# Tuning a minibinder against 5-hydroxyisourate hydrolase

A tyrosine near the C-terminus of bacterial 5-hydroxyisourate hydrolase is the landmark of this binding site, where a 75-residue minibinder lays two helices across the target's strands and loops. All structures and binding outcomes here are computed, and only experiments could confirm them.

Target sequence: MISTHILDTTKGVAAKGVAVTLEKQEGASWTKIGSDKTNADGRIVFDCPKVAGVYRLTFMVEDYFKGEEHFFMNTPIIFNIKNTERKYHVPMLLNPYGYSTYRGT

Starting binder: GRPLDSDRIFDILRRAVREARRLAAAGIRHLRVDVDVDARQDPEYLAIIVGVLRNVLAELSRMFGVEIEPHIVYN

Structure prediction before any mutation:
């Protein structure tokens, strides 16, 4: 299970409606696992196979900031899963000119 | 104390942004953020997550022109 949680740190609100895709690396290419939009609480939970490997979350922040000045386009975050017996939470703290992400709990 | 997990960081930051915006509009340039954490939480991870919190609060301070001072108590 892989989840994310997005906070708009400029407005102080959960970032609702942000499209996020989850992919797994398969050789030289990426296989789509799932795609969803953050709910009213700024959250997505992806149901994903319990398979070790390299995963990529792509946050479609461009559409979230449409009509506002912003710097980042869509932002990929690539991470490695070795222990398939745990849940992984990858939150994003987002503003128009920066972001922070980390492995959450 | 409570565990300092991702949900708490989200809530702390959400409140801090809203309060900093309100204080800045009122011409107030300092905000204290009190965080009571569970001292029994894994100390290595806790140090990392506290570091994330402090770094983001410092960025918010620059963004709003309000000095956001975290006071973290380990209970």
């Amino acid at each position: 299970m892989i989840s994310t949680h997005i906070l708009d740190t400029t407005k102080g609100v959960a970032a609702k409606g942000v499209a996020v895709t989850l992919e797994k690396q398969e050789g030289a290419s990426w296989t789509k696992i799932g795609s969803d939009k953050t709910n009213a609480d700024g959250r997505i939970v992806f149901d994903c196979p319990k398979v070790a490997g390299v995963y990529r979350l792509t946050f479609m922040v461009e559409d979230y900031f449409k009509g506002e000045e912003h710097f980042f386009m869509n932002t990929p975050i690539i991470f490695n899963i070795k222990n398939t017996e745990r849940k992984y939470h990858v939150p994003m703290l987002l503003n128009p000119y920066g972001y922070s992400t980390y492995r959450g709990t | 104390g409570r565990p300092l997990d991702s949900d708490r960081i989200f809530d702390i930051l959400r409140r801090a942004v809203r309060e900093a915006r309100r204080l800045a509009a009122a011409g107030i340039r300092h905000l204290r953020v009190d965080v009571d954490v569970d001292a029994r939480q894994d100390p290595e991870y806790l140090a990392i997550i506290v570091g994330v919190l402090r770094n983001v609060l410092a960025e918010l301070s620059r963004m709003f022109g309000v000095e956001i001072e975290p006071h973290i108590v380990y209970n």

Substitutions are always in the binder. Each variant is built on and compared with the reference, the best design so far, which is initially the starting binder.

## The central strands and C-terminal loop

Q: Could p.Asp5Leu with p.Phe10Ser boost affinity for the target?

A: No, the pair is predicted to reduce it. Binder Phe10, in helix 1, rests against target His5, Leu7 and Ala14, while loop residue Asp5 only grazes target Thr105. The variant cannot be placed reliably on the target. Losing the ring is a plausible cause, but the two effects are not separated.

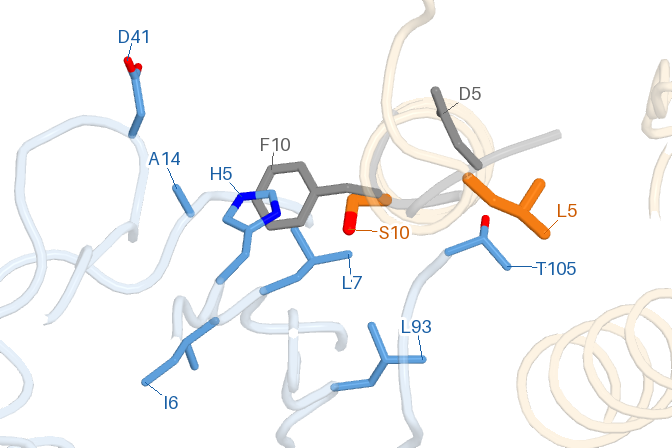
p.Phe10Ser and p.Asp5Leu, with old side chains in gray, new ones in orange, and target residues including His5, Leu7 and Thr105 in blue. Only one of the repeated predictions is pictured each time, with dashes for its possible hydrogen bonds; the description keeps to bonds found in a majority of the models.

Q: Should p.Phe10Val be avoided?

A: Yes, predicted binding drops, again without a dependable model of the complex. Valine is hydrophobic, but probably too short to cover the strand surface beneath phenylalanine.

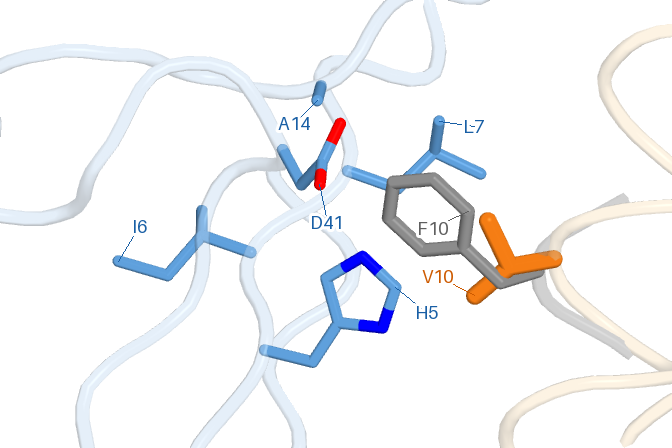
p.Phe10Val beside target His5, Ile6, Leu7 and Ala14.

Q: Does p.Tyr45Asp with p.Ile49His make this a weaker binder?

A: No, it is predicted to be much stronger, and becomes the reference. In helix 2, Tyr45 hydrogen-bonds to the backbone of target Arg103, whereas Asp45 forms a salt bridge with that arginine and still touches Thr105. Binder Ile49 leans on target Tyr102, whereas His49 meets Gly104 and Thr105, hydrogen-bonding to the latter's backbone. Binder Glu44 also pairs with Arg103, and binder Ile9 and Ile48 reach Tyr102. Polar partners seem to suit this loop, though the two substitutions share the credit here.

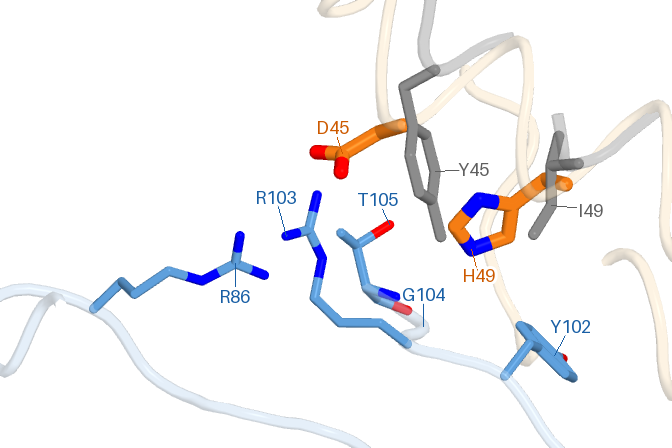
p.Tyr45Asp and p.Ile49His with target Tyr102, Arg103, Gly104 and Thr105.

## Around target Asn95, Gly12 and Tyr102

Q: Does p.Glu59His compromise binding relative to the reference?

A: No, predicted binding roughly matches it, and the reference stays. Either side chain hydrogen-bonds from helix 2 to target Asn95, suggesting that this contact needs no negative charge.

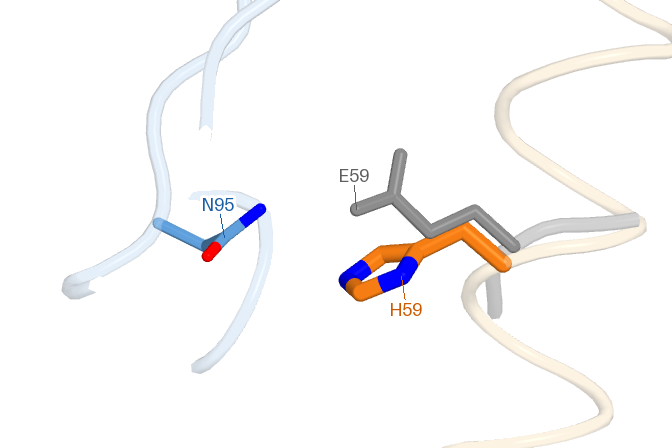
p.Glu59His beside target Asn95.

Q: Would p.Arg18Gln tighten or loosen the grip on the target?

A: It is predicted to tighten it, and is carried forward. In the reference, Arg18 of helix 1 has no lasting target contact, while Gln18 hydrogen-bonds to the backbone of target Gly12. The shorter amide may fit that distance better, although contacts also shift along both helices.

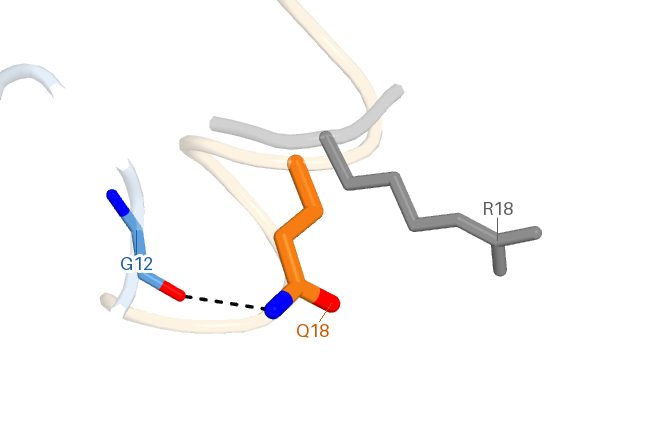
p.Arg18Gln beside target Gly12.

Q: Could p.Ile9Trp with p.Val17Asp strengthen binding?

A: No, computed binding falls sharply. In helix 1, Ile9 touches target Tyr102, and Val17 sits against target Thr9 and Gly12. The variant yields no trustworthy bound arrangement, so crowding by tryptophan and burial of aspartate's charge are only possible explanations.

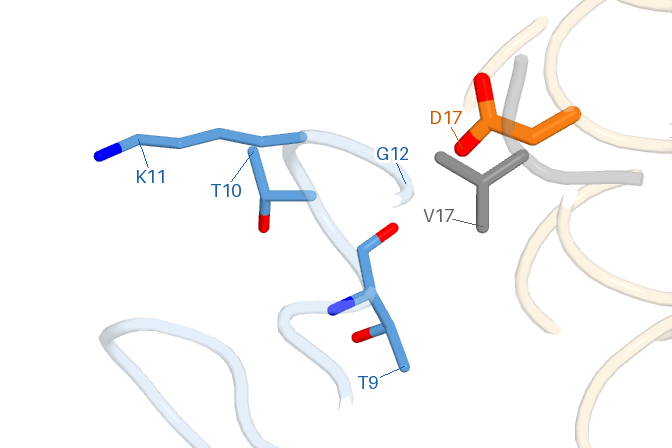
p.Val17Asp with target Thr9, Thr10, Lys11 and Gly12.

Q: Should p.Ile9Leu be avoided?

A: Not necessarily; it is about neutral in the prediction, and the reference keeps Ile9. Leucine preserves the contact with target Tyr102, which seems to accept either of these similarly sized hydrophobic groups.

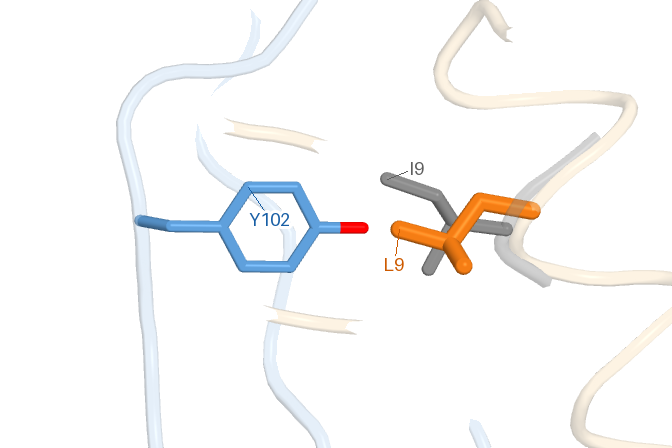
p.Ile9Leu beside target Tyr102.

Q: Does p.Ser6Trp weaken the binder's hold?

A: Yes, the modelled hold is far weaker. Ser6, in helix 1, hydrogen-bonds to target Tyr102 and the Thr105 backbone. Tryptophan instead bonds to target His5 and presses against it, Pro91 and Tyr102, while both salt bridges to target Arg103 disappear. Its bulk may unsettle the fit along the C-terminal loop.

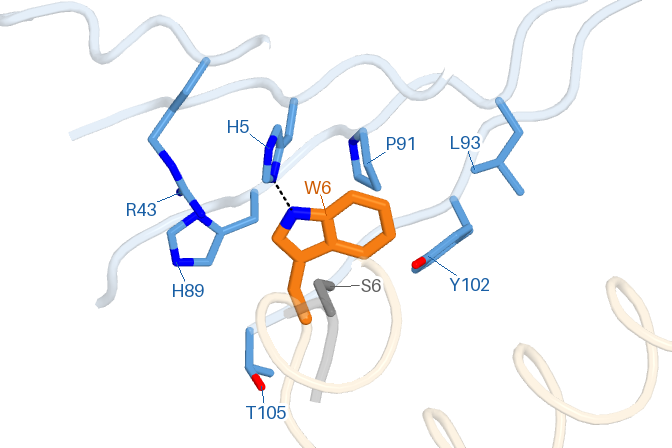
p.Ser6Trp among target His5, Pro91, Tyr102 and Thr105.

Q: Does p.Val17Glu compromise binding compared with the reference?

A: Yes, predicted binding suffers greatly. Glutamate keeps valine's contact with target Gly12 but loses Thr9, and binder Gln18 loses its hydrogen bond. A carboxylate is costly to strip of water, which probably makes it a poor fit for this close packing.

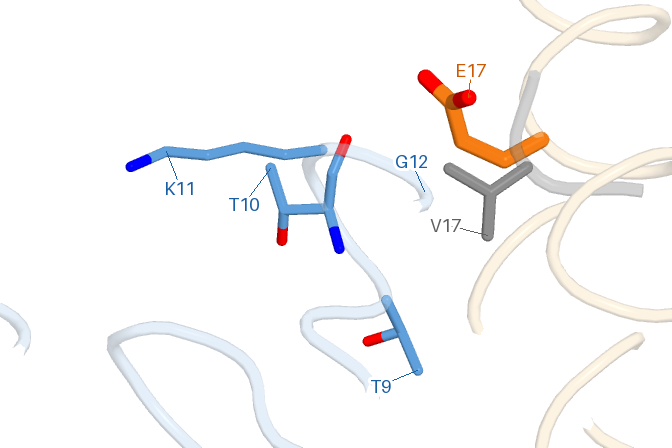
p.Val17Glu with target Thr9, Thr10, Lys11 and Gly12.

## The threonine loop and the faces of both helices

Q: Would p.Met63Arg tighten or loosen the grip?

A: Tighten it, by prediction, and this variant becomes the reference. Met63, in helix 2, lies against target Thr10 and Asn95. Arginine keeps the Asn95 contact and hydrogen-bonds to the target's Thr9 and Thr10 side chains and Thr9 backbone. Its guanidinium group appears to satisfy loop oxygens that methionine cannot.

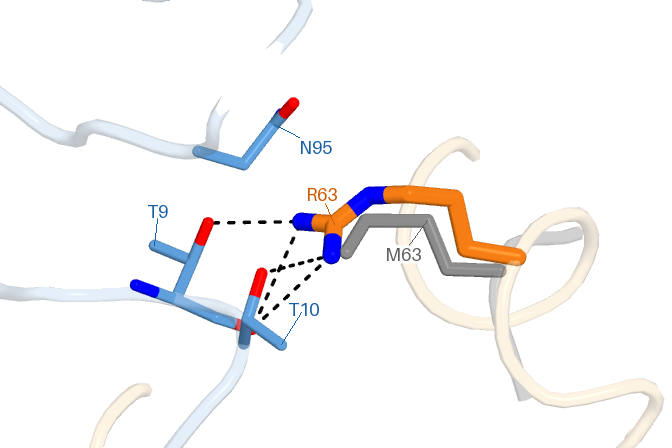
p.Met63Arg with target Thr9, Thr10 and Asn95.

Q: Could p.His49Ile boost affinity?

A: No, restoring isoleucine is expected to reduce it. His49 now spans target Tyr102, Gly104 and Thr105. Isoleucine reaches only Tyr102, and binder Ile9 and Ile48 lose touch with that ring. This supports a contribution from histidine itself, apart from binder Asp45.

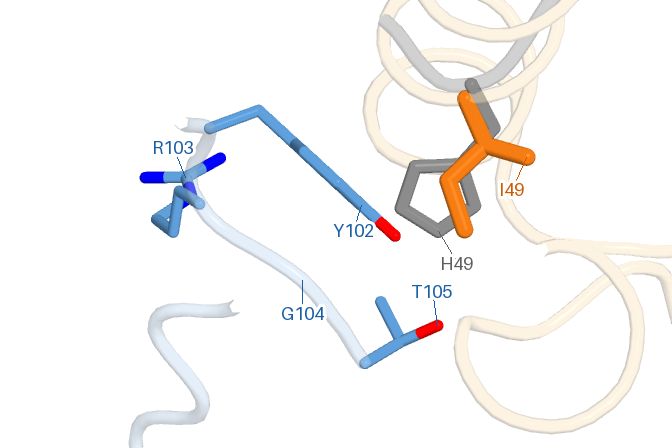
p.His49Ile with target Tyr102, Gly104 and Thr105.

Q: Should p.Phe10Leu be avoided?

A: Yes, computed binding drops steeply. Phe10 covers target His5, Ile6, Leu7 and Ala14. Leucine gives up Ile6 and Ala14 while picking up Leu93, and binder Ser6 loses its bond to target Tyr102. Together with the valine result, this suggests that the broad, flat ring matters beyond its hydrophobicity.

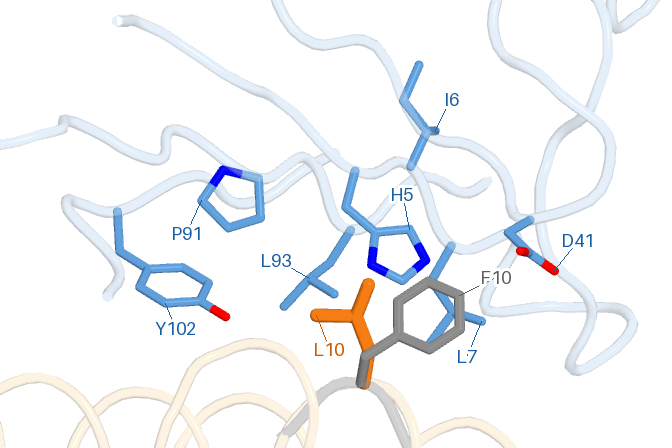
p.Phe10Leu among target His5, Ile6, Leu7 and Leu93.

Q: Does p.Ala47Glu with p.Phe64Arg make this a weaker binder?

A: Yes, it is predicted to be weaker. Both positions lie in helix 2, and neither residue at 47 steadily touches the target. Arg64 trades phenylalanine's packing against target Thr10 for a bond to its backbone, and several helix 1 contacts lapse. The bond may not repay the lost packing, though an effect of Glu47 cannot be excluded.

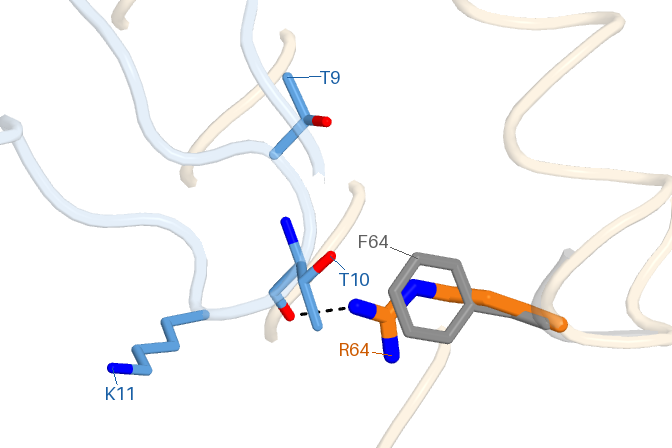
p.Phe64Arg beside target Thr9, Thr10 and Lys11.

## The charged contacts and the start of helix 1

Q: Does p.Asp7Pro compromise binding relative to the reference?

A: Yes, modelled binding declines. Asp7 forms a salt bridge with target Arg43, while proline merely brushes Arg43 and Thr105. The missing charge pair is a likely cause, and proline's rigid backbone may also alter the start of the helix.

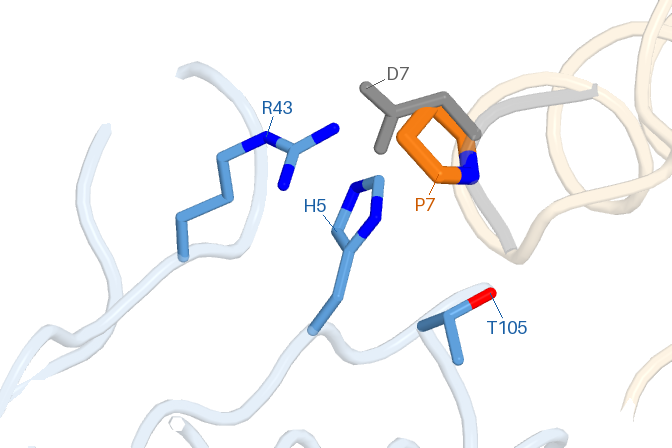
p.Asp7Pro with target His5, Arg43 and Thr105.

Q: Would p.Ser6Ile with p.Arg63Thr tighten or loosen the grip?

A: Loosen it greatly, according to the prediction. Binder Ile6 exchanges serine's hydrogen bonds for packing against target His89, Pro91 and Tyr102. Binder Thr63 loses arginine's bonds to the threonine loop and finds no stable partner. Either loss could account for much of the decline.

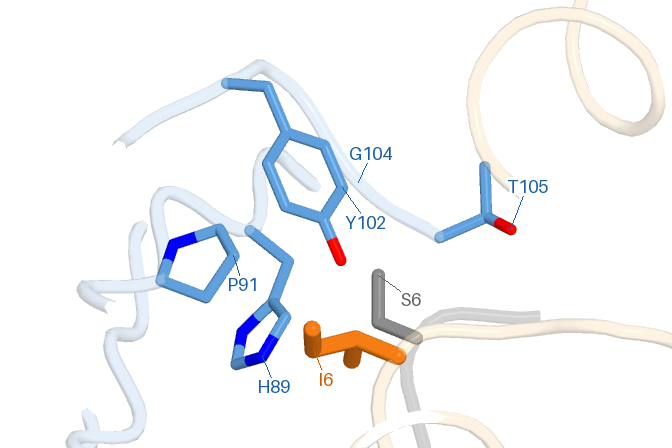
p.Ser6Ile among target His89, Pro91, Tyr102 and Thr105.

Q: Could p.Arg14Glu improve affinity?

A: No, predicted affinity falls. Both side chains lie against target Leu7 and Gly12 from helix 1, so their direct contacts do not explain the result. The charge reversal may matter, as may the lost contacts of binder Phe10 with target Ala14 and binder Gln18 with target Gly12.

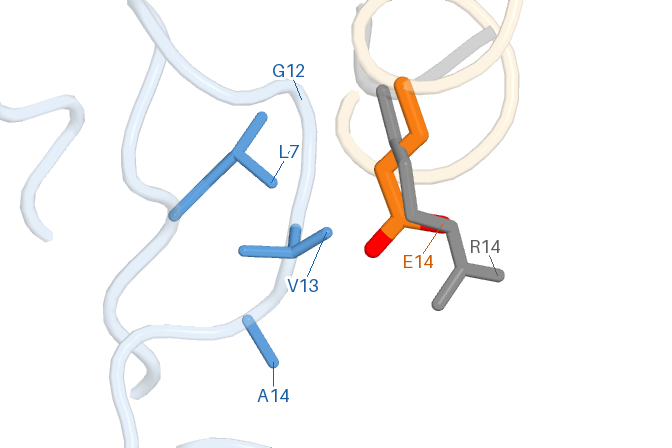
p.Arg14Glu with target Leu7, Gly12, Val13 and Ala14.

Q: Should p.Glu44Leu be avoided?

A: Not necessarily; computed binding stays about level, and the reference is retained. Leucine gives up the salt bridge from helix 2 to target Arg103 and hardly reaches that residue. Binder Asp45 may be partner enough, and new hydrogen bonds from binder His49 to target Thr105 may compensate.

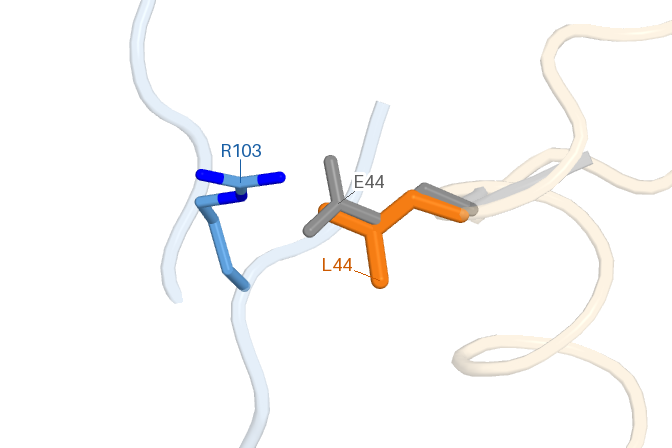
p.Glu44Leu beside target Arg103.

Q: Does p.Ser6Arg make the binder weaker?

A: Yes, far weaker in the prediction. Arginine keeps a bond to the target's Thr105 backbone, bonds to Ser3 and touches His89, but lacks serine's bond to Tyr102. Binder Ile9 also leaves Tyr102, and binder Asp45 loses its salt bridge. As with tryptophan and isoleucine, the side chain may simply be too large.

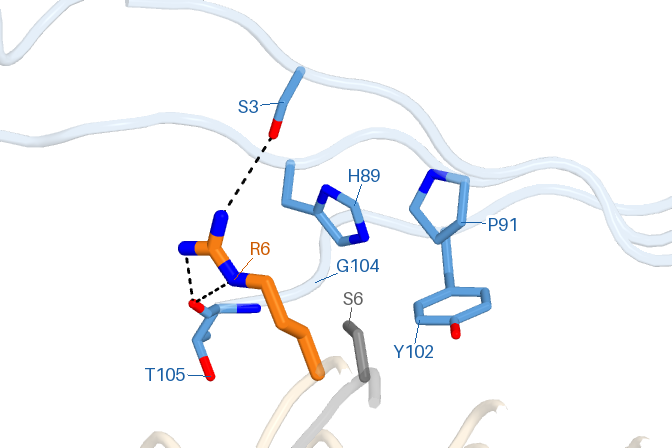
p.Ser6Arg among target Ser3, His89, Tyr102 and Thr105.

## The whole interface

The best design of the series carries p.Arg18Gln, p.Tyr45Asp, p.Ile49His and p.Met63Arg. It has a confidently modelled interface and is predicted to bind far better than the starting binder.

Final sequence: GRPLDSDRIFDILRRAVQEARRLAAAGIRHLRVDVDVDARQDPEDLAIHVGVLRNVLAELSRRFGVEIEPHIVYN

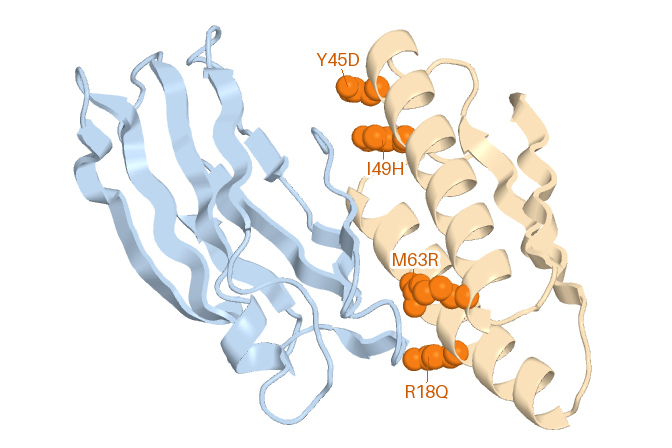
The final complex, with the target in pale blue, the binder in pale orange, and side chains that differ from the start as orange spheres.

On binder helix 1, the predictions favor aromatic Phe10 over the target's strands, compact nonpolar Val17, and small, hydrogen-bonding Ser6. Around them, they favor Asp7 opposite target Arg43, Gln18 at the target's Gly12 backbone, and arginine over glutamate at 14. On helix 2, they favor polar partners for the target's loops: His49, accompanied by Asp45, at the C-terminus, and Arg63 at the threonines, probably with Phe64 alongside.

Binder positions 9, 44 and 59 tolerate leucine, leucine and histidine, respectively. The predictions argue against bulk at 6, proline at 7, smaller nonaromatic side chains at 10, negative charge at 14 or 17, and isoleucine at 49.